User: A tyrosine on a helix, flanked by methionine-bearing strand and loop segments, marks the site on this bacterial DUF1491 family protein.

The target sequence is: MSDRLPVHIQIDAVLKKCTESGVFFYVPQRGDPHTGTILLKVSDTKGQCKLLSQMRDMDDNLTWFNVLGADIVADADADSYITQSKNIDPDQWIIEIEDASLQNPFDLG

The starting nanobody is: QVQLVESGGGLVQPGGSLRLSCVDSRSLLPFGINNWYRQAPGKERELVAALIGSNNTEYADSVKGRFTISRDNAKNTVYLQMRDLKPEDTAVYYCNLRLRSRSGEGPWGQGTQVTVSS

Computed backbone of the complex, before any changes:
């Protein structure tokens, strides 16, 4: 493995920036603090969002994927997926952010 | 308890095509990484193709351009379409569902035999 920080430290840093910027967030599920991956919803608060999952590719690199295939999806579809994921993978971190820019705050490495 | 069932293997001539199927009775395929592995006699099991989410695919270099992974959620089935088959593709093929945060692979099913021979 590389020199990557434990995931809980990365999450704490990003969520601190959200607090400082007045960006609302919610953490429906806390995952494994060291090795958990992140399922991230970024909502525009107008019924649309991005739903992104952090996964390791075949080269063992952490990358972000549009888990439902499309870059922008309806909140209802994302929420259904999140609800089902909570019942399936308890080690996964689930984080929801309200940001009209739909930017992924974790995609800086 | 067996939850993934592979089928569609067989004997085929070099250059031929086969489509393998993997049915998931629990309907969990969209929530993890769908993988195809293969194991030839005397060799280690190797990852051949991965489908991540709805449309993110990765392939081993030895099969790029010849194999295609896809999924039909309505049928709870993931497919491996194999084209331009070669004798070195001869193996037992296994499908696998890996949850995103979990390590470990298995349990393994019986797999489906693909034999490429003249």
């Amino acid at each position: 493995m590389s020199d990557r920080l434990p995931v809980h430290i990365q999450i704490d840093a990003v969520l601190k920036k959200c607090t400082e910027s007045g960006v609302f967030f919610y953490v429906p599920q806390r995952g494994d603090p060291h090795t958990g991956t992140i399922l991230l919803k970024v909502s525009d608060t107008k019924g649309q969002c991005k739903l992104l999952s952090q996964m390791r590719d075949m080269d063992d690199n952490l990358t972000w994927f549009n888990v439902l295939g499309a870059d922008i999806v309806a909140d209802a579809d994302a929420d259904s997926y999140i609800t089902q994921s909570k019942n399936i993978d308890p080690d996964q971190w689930i984080i929801e952010i309200e940001d009209a820019s739909l930017q992924n705050p974790f995609d800086l490495g | 308890q067996v939850q993934l069932v592979e089928s569609g293997g067989g004997l085929v001539q070099p250059g031929g095509s086969l489509r393998l199927s993997c049915v998931d009775s629990r309907s969990l395929l969209p929530f993890g990484i769908n993988n195809w592995y293969r194991q030839a006699p005397g060799k280690e099991r190797e990852l051949v193709a991965a489908l991540i989410g709805s449309n993110n695919t990765e392939y081993a270099d030895s099969v790029k351009g010849r194999f295609t992974i896809s999924r039909d959620n309505a049928k709870n089935t993931v497919y491996l379409q194999m084209r331009d088959l070669k004798p070195e593709d001869t193996a037992v093929y296994y499908c696998n569902l890996r949850l995103r945060s979990r390590s470990g692979e298995g349990p393994w099913g019986q797999g489906t035999q693909v034999t490429v021979s003249s």

How are substitutions judged?

Expert: Each effect is inferred from a predicted interface, so structures and outcomes alike are computed, not measured. Every candidate is built on, and compared with, the best design so far. Numbering is sequential along each chain, and residues are the binder's unless labelled as the target's.

User: Is Phe31→Trp/Ile33→Leu/Tyr59→Asn/Leu99→Ala likely to hurt the interaction? Phe31 lies against target Tyr81, Gln84 and Ile88, Ile33 against target Met55, and Leu99 against target Ile88. Tyr59 grazes target Met58.

Expert: Yes, predicted binding is far worse. No reliable pose emerges, so contacts cannot show which substitution is responsible.

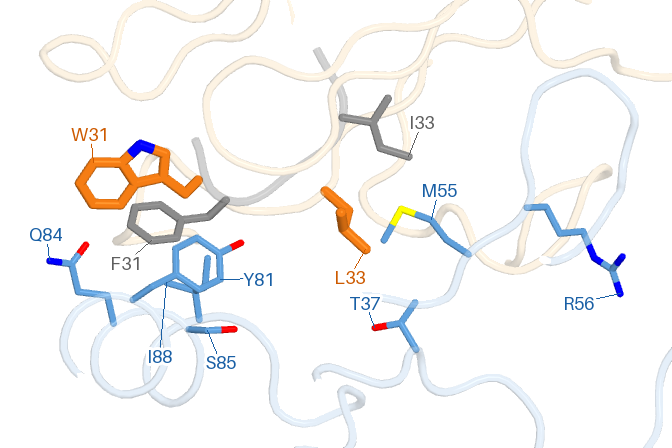
Phe31→Trp/Ile33→Leu near target Met55, Tyr81 and Ile88, with old side chains gray, new ones orange and target residues blue. Here and below, any dashes link polar atoms that lie close in one sampled model; the text goes by what most predictions agree on, which may be fewer bonds.

User: Glu58 in CDR2 touches target Met58 and sits near the similarly negative target Asp57. Is the predicted effect of Glu58→Gln on affinity positive, negative or null?

Expert: Essentially null. Glutamine contacts both residues and hydrogen-bonds to the target Met58 backbone, but relieving the repulsion apparently counts for little alone.

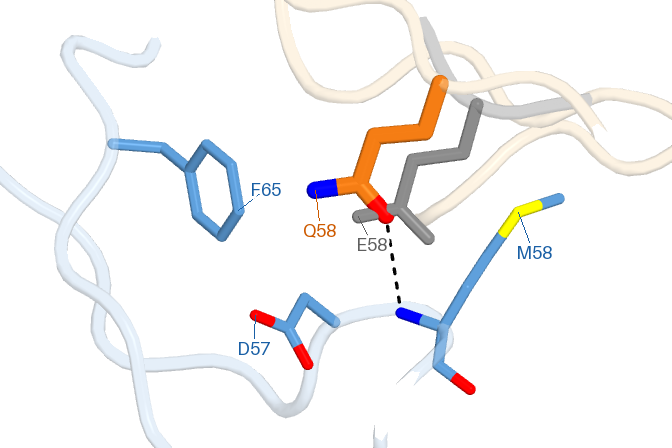
Glu58→Gln beside target Asp57, Met58 and Phe65.

User: Pro30's backbone hydrogen-bonds to target Tyr81, and Ser101 to target Thr37, Asp89 and Gln92. Is modelled binding better after Pro30→Val/Phe31→Tyr/Leu99→Val/Ser101→Asn, or not?

Expert: No, it is predicted to be worse. Positions 30 and 31 keep their contacts, but Val99 shifts to target Asp89, Asn101 turns toward target Arg56, and Arg100 loses its bond to target Tyr81. This CDR3 rearrangement may be the cost.

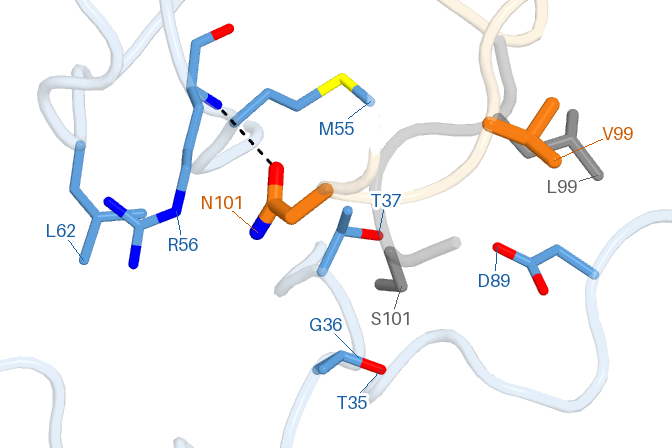
Ser101→Asn/Leu99→Val near target Thr37, Arg56 and Asp89, with the old binder overlaid on the new pose.

User: Quick check on Tyr59→Ile, where the tyrosine skims target Met58: predicted gain, loss or wash?

Expert: A wash. Isoleucine also only brushes that methionine, suggesting a peripheral position, although Arg100 loses contact with target Met55.

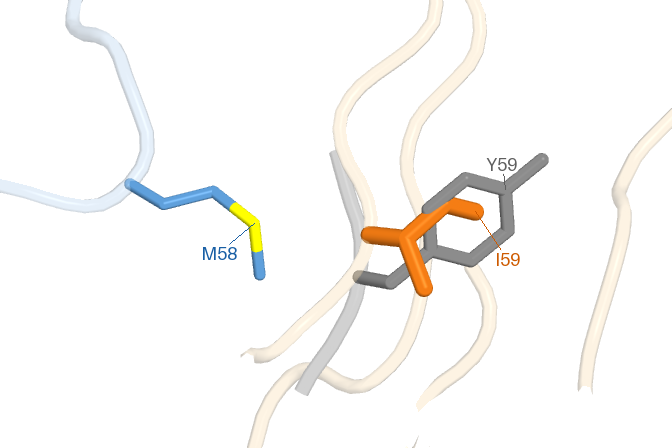
Tyr59→Ile beside target Met58.

User: Comment on whether Pro30→Tyr/Leu99→Asp, at the contacts with target Tyr81 and Ile88, is expected to favour or disfavour binding.

Expert: It strongly disfavours predicted binding, leaving no dependable pose. A carboxylate would plausibly sit badly between the target's nonpolar Ile88 and acidic Asp89, but the tyrosine may contribute too.

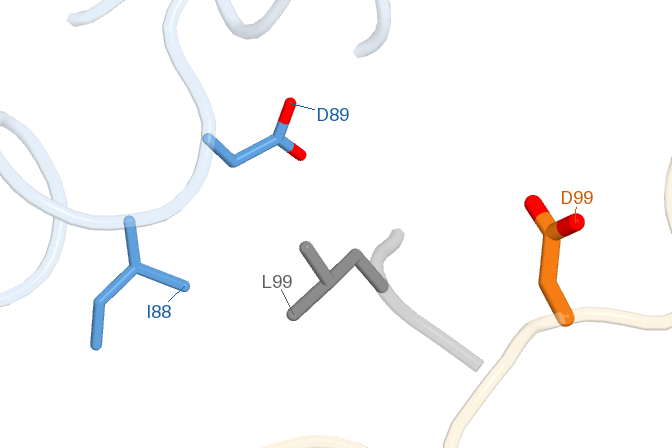
Leu99→Asp near target Ile88 and Asp89, with the variant overlaid on the earlier pose.

User: Leu28 rests on target Ile88 and Asn56 on target Phe65. Is Leu28→Thr/Asn56→Ser/Leu99→Phe/Ser101→Lys likely to hurt?

Expert: Yes, the predicted interaction is weaker. Phe99 still reaches target Ile88, but Thr28 has no stable contact, Ser56 hardly meets the target, and Lys101 loses the serine's hydrogen bonds. Any of these losses could matter.

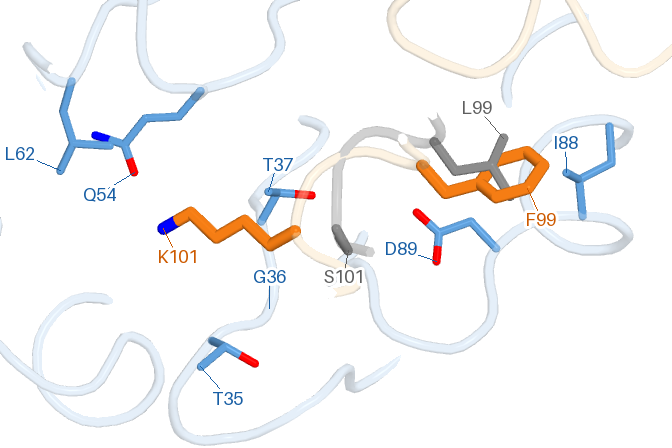
Ser101→Lys/Leu99→Phe near target Thr37, Ile88 and Asp89.

User: Take Pro30→Leu alone, at the backbone bond to target Tyr81. Is the computed effect positive, negative or null?

Expert: Negative. Leucine leans on the tyrosine without that bond, and Ser54 loses its backbone pairing with target Val67. The binder seems to shift, carrying a CDR1 change through to CDR2.

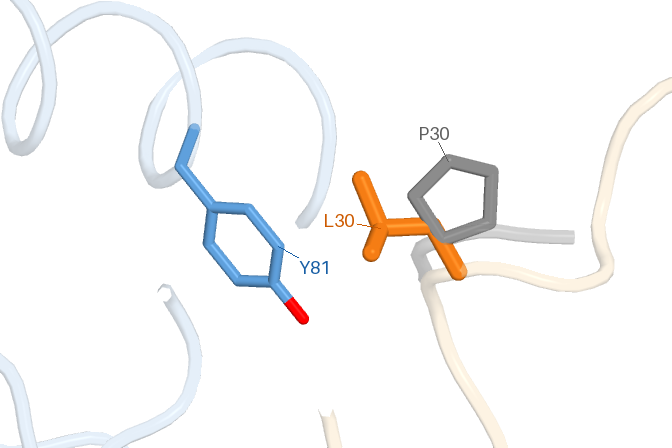
Pro30→Leu beside target Tyr81.

User: Ser54 hydrogen-bonds to the backbone of target Val67 and Leu68, while Ser103 has no consistent partner. Is predicted binding better after Leu28→Ile/Ser54→Ala/Glu58→Gln/Ser103→Arg, or not?

Expert: Better, yes, and this candidate replaces the start as the best design so far. Ile28 holds target Ile88, Ala54 retains the backbone pairing, and Arg100 gains hydrogen bonds to target Ser85 and Gln92. Those gains may outweigh Ser101 losing its bonds to target Thr37, and Arg103 approaching the positive target Arg56. No single substitution can be credited, and Glu58→Gln alone is neutral.

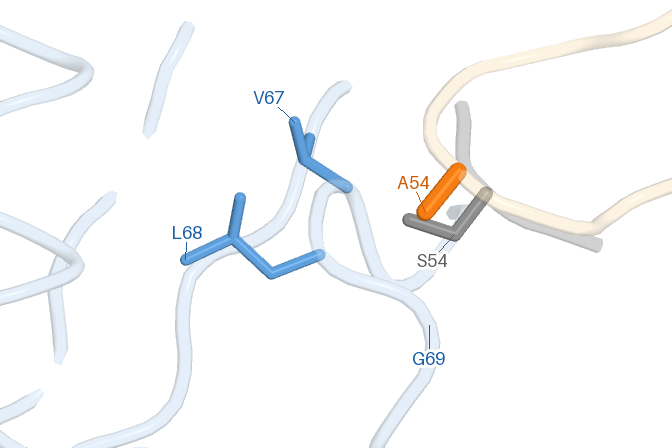
Ser54→Ala beside target Val67, Leu68 and Gly69.

User: Pro30 still bonds to target Tyr81, and Ser101 to target Asp89. Pro30→Leu/Ser101→Lys: gain, loss or wash?

Expert: A predicted loss. Both bonds disappear, Lys101 moves against target Thr37 and Leu62, and Arg100 gives up its bond to target Ser53 while pairing with target Asp91. Lysine may be too long here, though Pro30→Leu is already unfavourable alone.

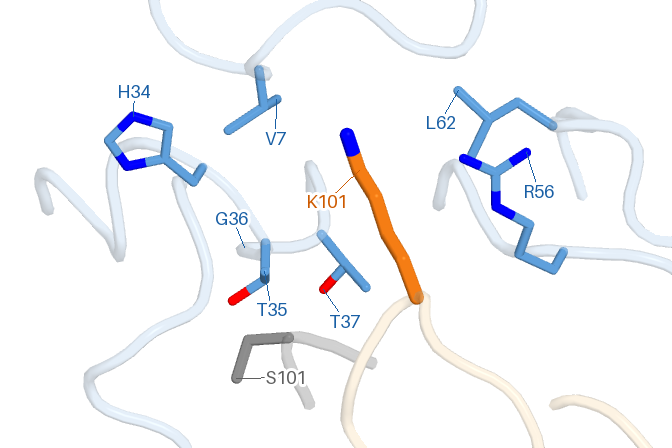
Ser101→Lys near target Thr37, Arg56 and Leu62, with the old binder overlaid on the new pose.

User: Arg100 hydrogen-bonds to target Thr37, Ser53, Tyr81, Ser85 and Gln92. Does Arg100→Leu/Ser101→Asn favour or disfavour modelled binding?

Expert: It disfavours it. Asn101 keeps a bond to target Asp89, but Leu100 merely rests on target Met55. A hydrocarbon side chain cannot replace arginine's hydrogen bonds, which probably explains much of the decline.

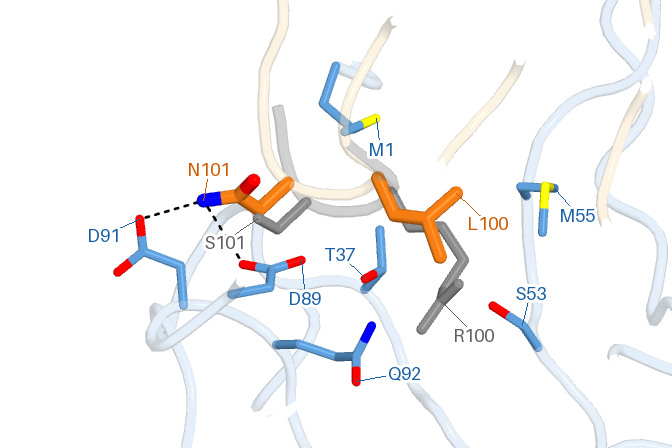
Arg100→Leu/Ser101→Asn near target Ser53, Met55 and Asp89.

User: Is Pro30→Arg, again at the bond to target Tyr81, likely to hurt?

Expert: No, the predicted interaction stays about the same, and proline is retained. Arg30 preserves the backbone bond and adds one to target Gln84, while Asn55 loses its bond to target Gly69. Proline itself therefore seems dispensable.

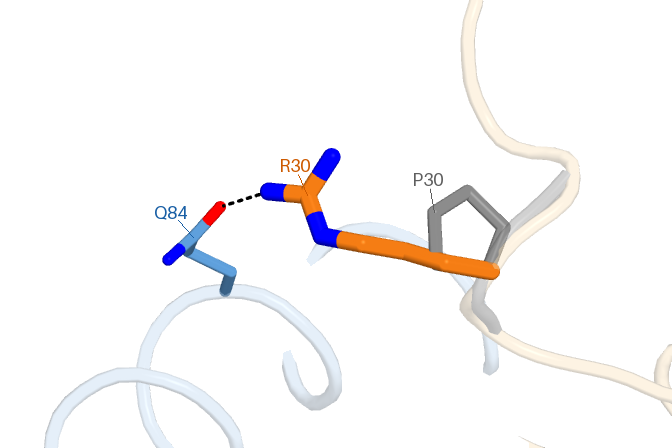
Pro30→Arg beside target Gln84.

User: Ile52 sits against target Met55 and Phe65, Arg102 forms a salt bridge with target Asp91, and Arg103 lies near target Arg56. Is Pro30→Leu/Ile52→Pro/Arg102→Lys/Arg103→Gln positive, negative or null for predicted affinity?

Expert: Strongly negative. Leu30 and Pro52 keep the old contacts, but the salt bridge goes, Gln103 only grazes target Thr37, and Arg100 loses its bonds to target Ser85 and Gln92. Proline might also strain CDR2, though the causes cannot be separated.

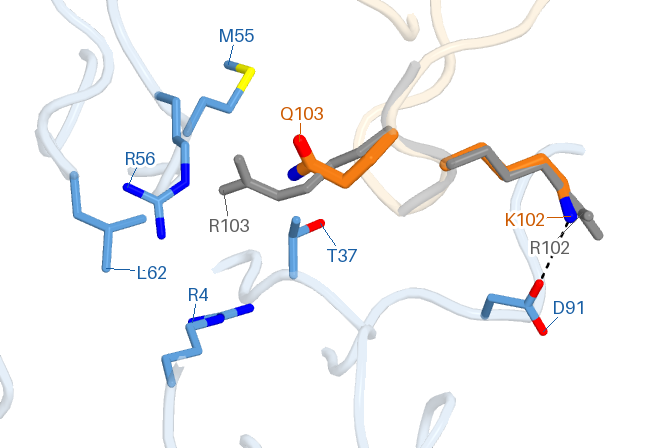
Arg103→Gln/Arg102→Lys near target Thr37, Arg56 and Asp91.

User: With Ile52 and Arg102 starting from those same contacts, is predicted binding better after Ile52→Ala/Arg102→Ser, or not?

Expert: Better, yes, and both substitutions carry forward. Ala52 still meets target Met55 and Phe65, while Gln58 newly reaches the former and Arg100 the latter. Ser102 has no lasting contact, so the salt bridge appears unnecessary. Smaller side chains may let their neighbours settle closer.

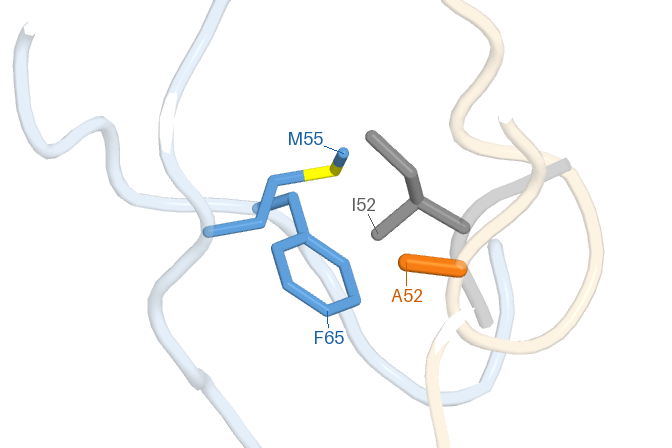
Ile52→Ala beside target Met55 and Phe65.

User: Ser101 now bonds to target Thr37 and Gln92 and touches target Asp91. Ser101→Gly: gain, loss or wash?

Expert: A predicted gain, making this the best design so far. Gly101's backbone bonds to target Asp89, while Arg100 gains backbone pairing with target Thr37 and contact with target Leu39. Glycine's small size and flexibility probably help the loop fit, consistent with the poorer candidates carrying asparagine or lysine here.

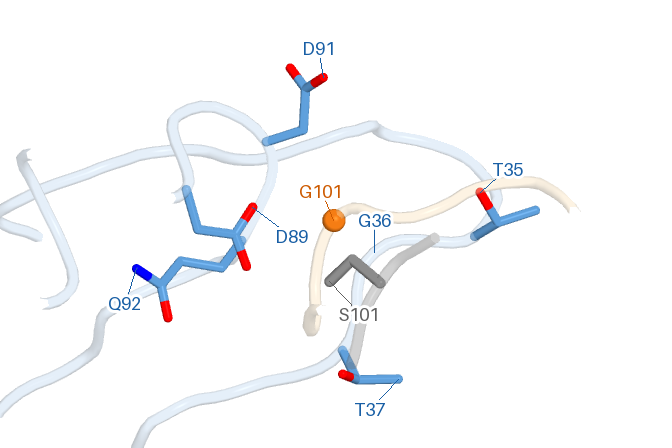
Ser101→Gly near target Thr37, Asp89 and Gln92.

User: Ile33 touches target Met55, Asn56 target Phe65, and Leu99 target Ile88 and Asp89, while Arg100 holds its polar network. Does Ile33→Val/Asn56→Phe/Leu99→Gln/Arg100→Gly favour or disfavour predicted binding?

Expert: It disfavours it. Val33 and Phe56 keep their partners, but Gln99 leaves target Ile88, and Gly100 retains only a backbone bond to target Asp89. Losing the arginine is the likeliest cause, though it is not isolated.

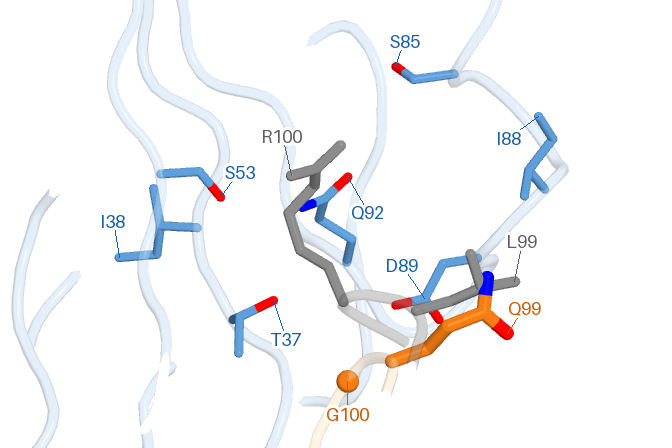
Arg100→Gly/Leu99→Gln near target Ser53, Ile88, Asp89 and Gln92.

User: Pro30 and Arg100 both bond to target Tyr81. Is Pro30→Arg/Arg100→Pro likely to hurt?

Expert: Yes, predicted binding is worse. Arg30 bonds to target Gln84 instead. Pro100 keeps a backbone bond to target Thr37 and touches target Met55 and Gln92, but offers no side-chain hydrogen bonds. Since Pro30→Arg alone is neutral in an earlier design, suspicion falls on position 100.

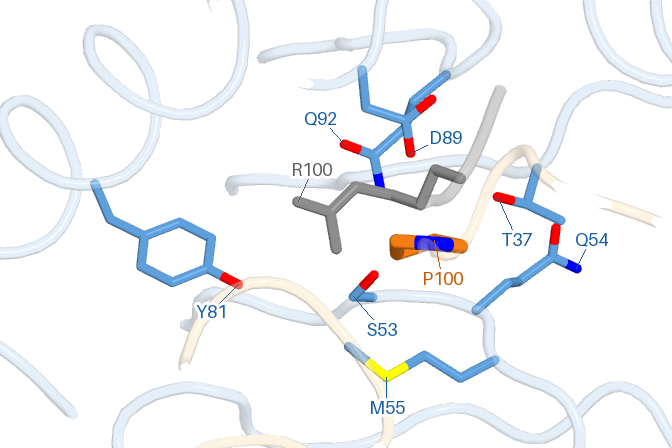
Arg100→Pro near target Thr37, Ser53, Met55 and Gln92.

User: Which design comes out best overall?

Expert: The one carrying Leu28→Ile/Ile52→Ala/Ser54→Ala/Glu58→Gln/Ser101→Gly/Arg102→Ser/Ser103→Arg. It is predicted to bind far better than the start, with a confidently modelled interface in which Arg103 forms a salt bridge with target Asp32.

Its sequence is: QVQLVESGGGLVQPGGSLRLSCVDSRSILPFGINNWYRQAPGKERELVAALAGANNTQYADSVKGRFTISRDNAKNTVYLQMRDLKPEDTAVYYCNLRLRGSRGEGPWGQGTQVTVSS

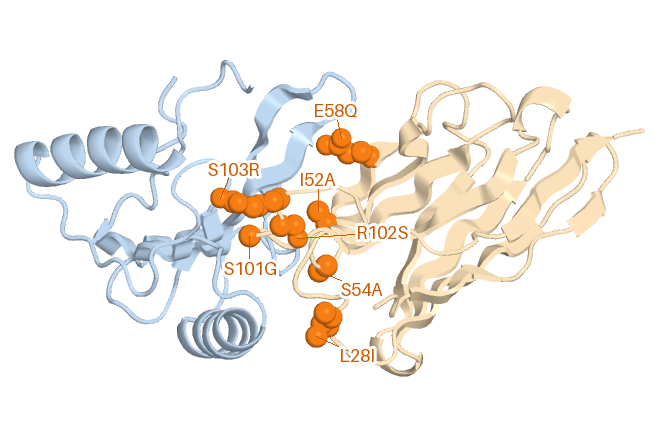
The final complex, with the target pale blue, the binder pale orange and side chains that differ from the start as orange spheres.

User: What does this target want from a binder?

Expert: The predictions favour arginine at 100, hydrogen-bonding to target Ser53, Tyr81, Ser85 and Gln92, followed by glycine at 101, with the loop's backbone engaging target Thr37 and Asp89. They favour nonpolar Ile28, Phe31 and Leu99 around target Ile88, and a backbone bond from position 30 to target Tyr81. Ile33, Leu47, Ala52, Asn56 and Gln58 cover the patch formed by target Met55, Met58 and Phe65. Alanine suffices at 52, and also at 54, where the backbone pairs with target Val67.

They argue against leucine at 30, larger side chains at 101 and replacing Arg100. Every candidate that changes Phe31 or Leu99, or puts proline at 52, also fares worse. Of these warnings, only leucine at 30 rests on a substitution made alone.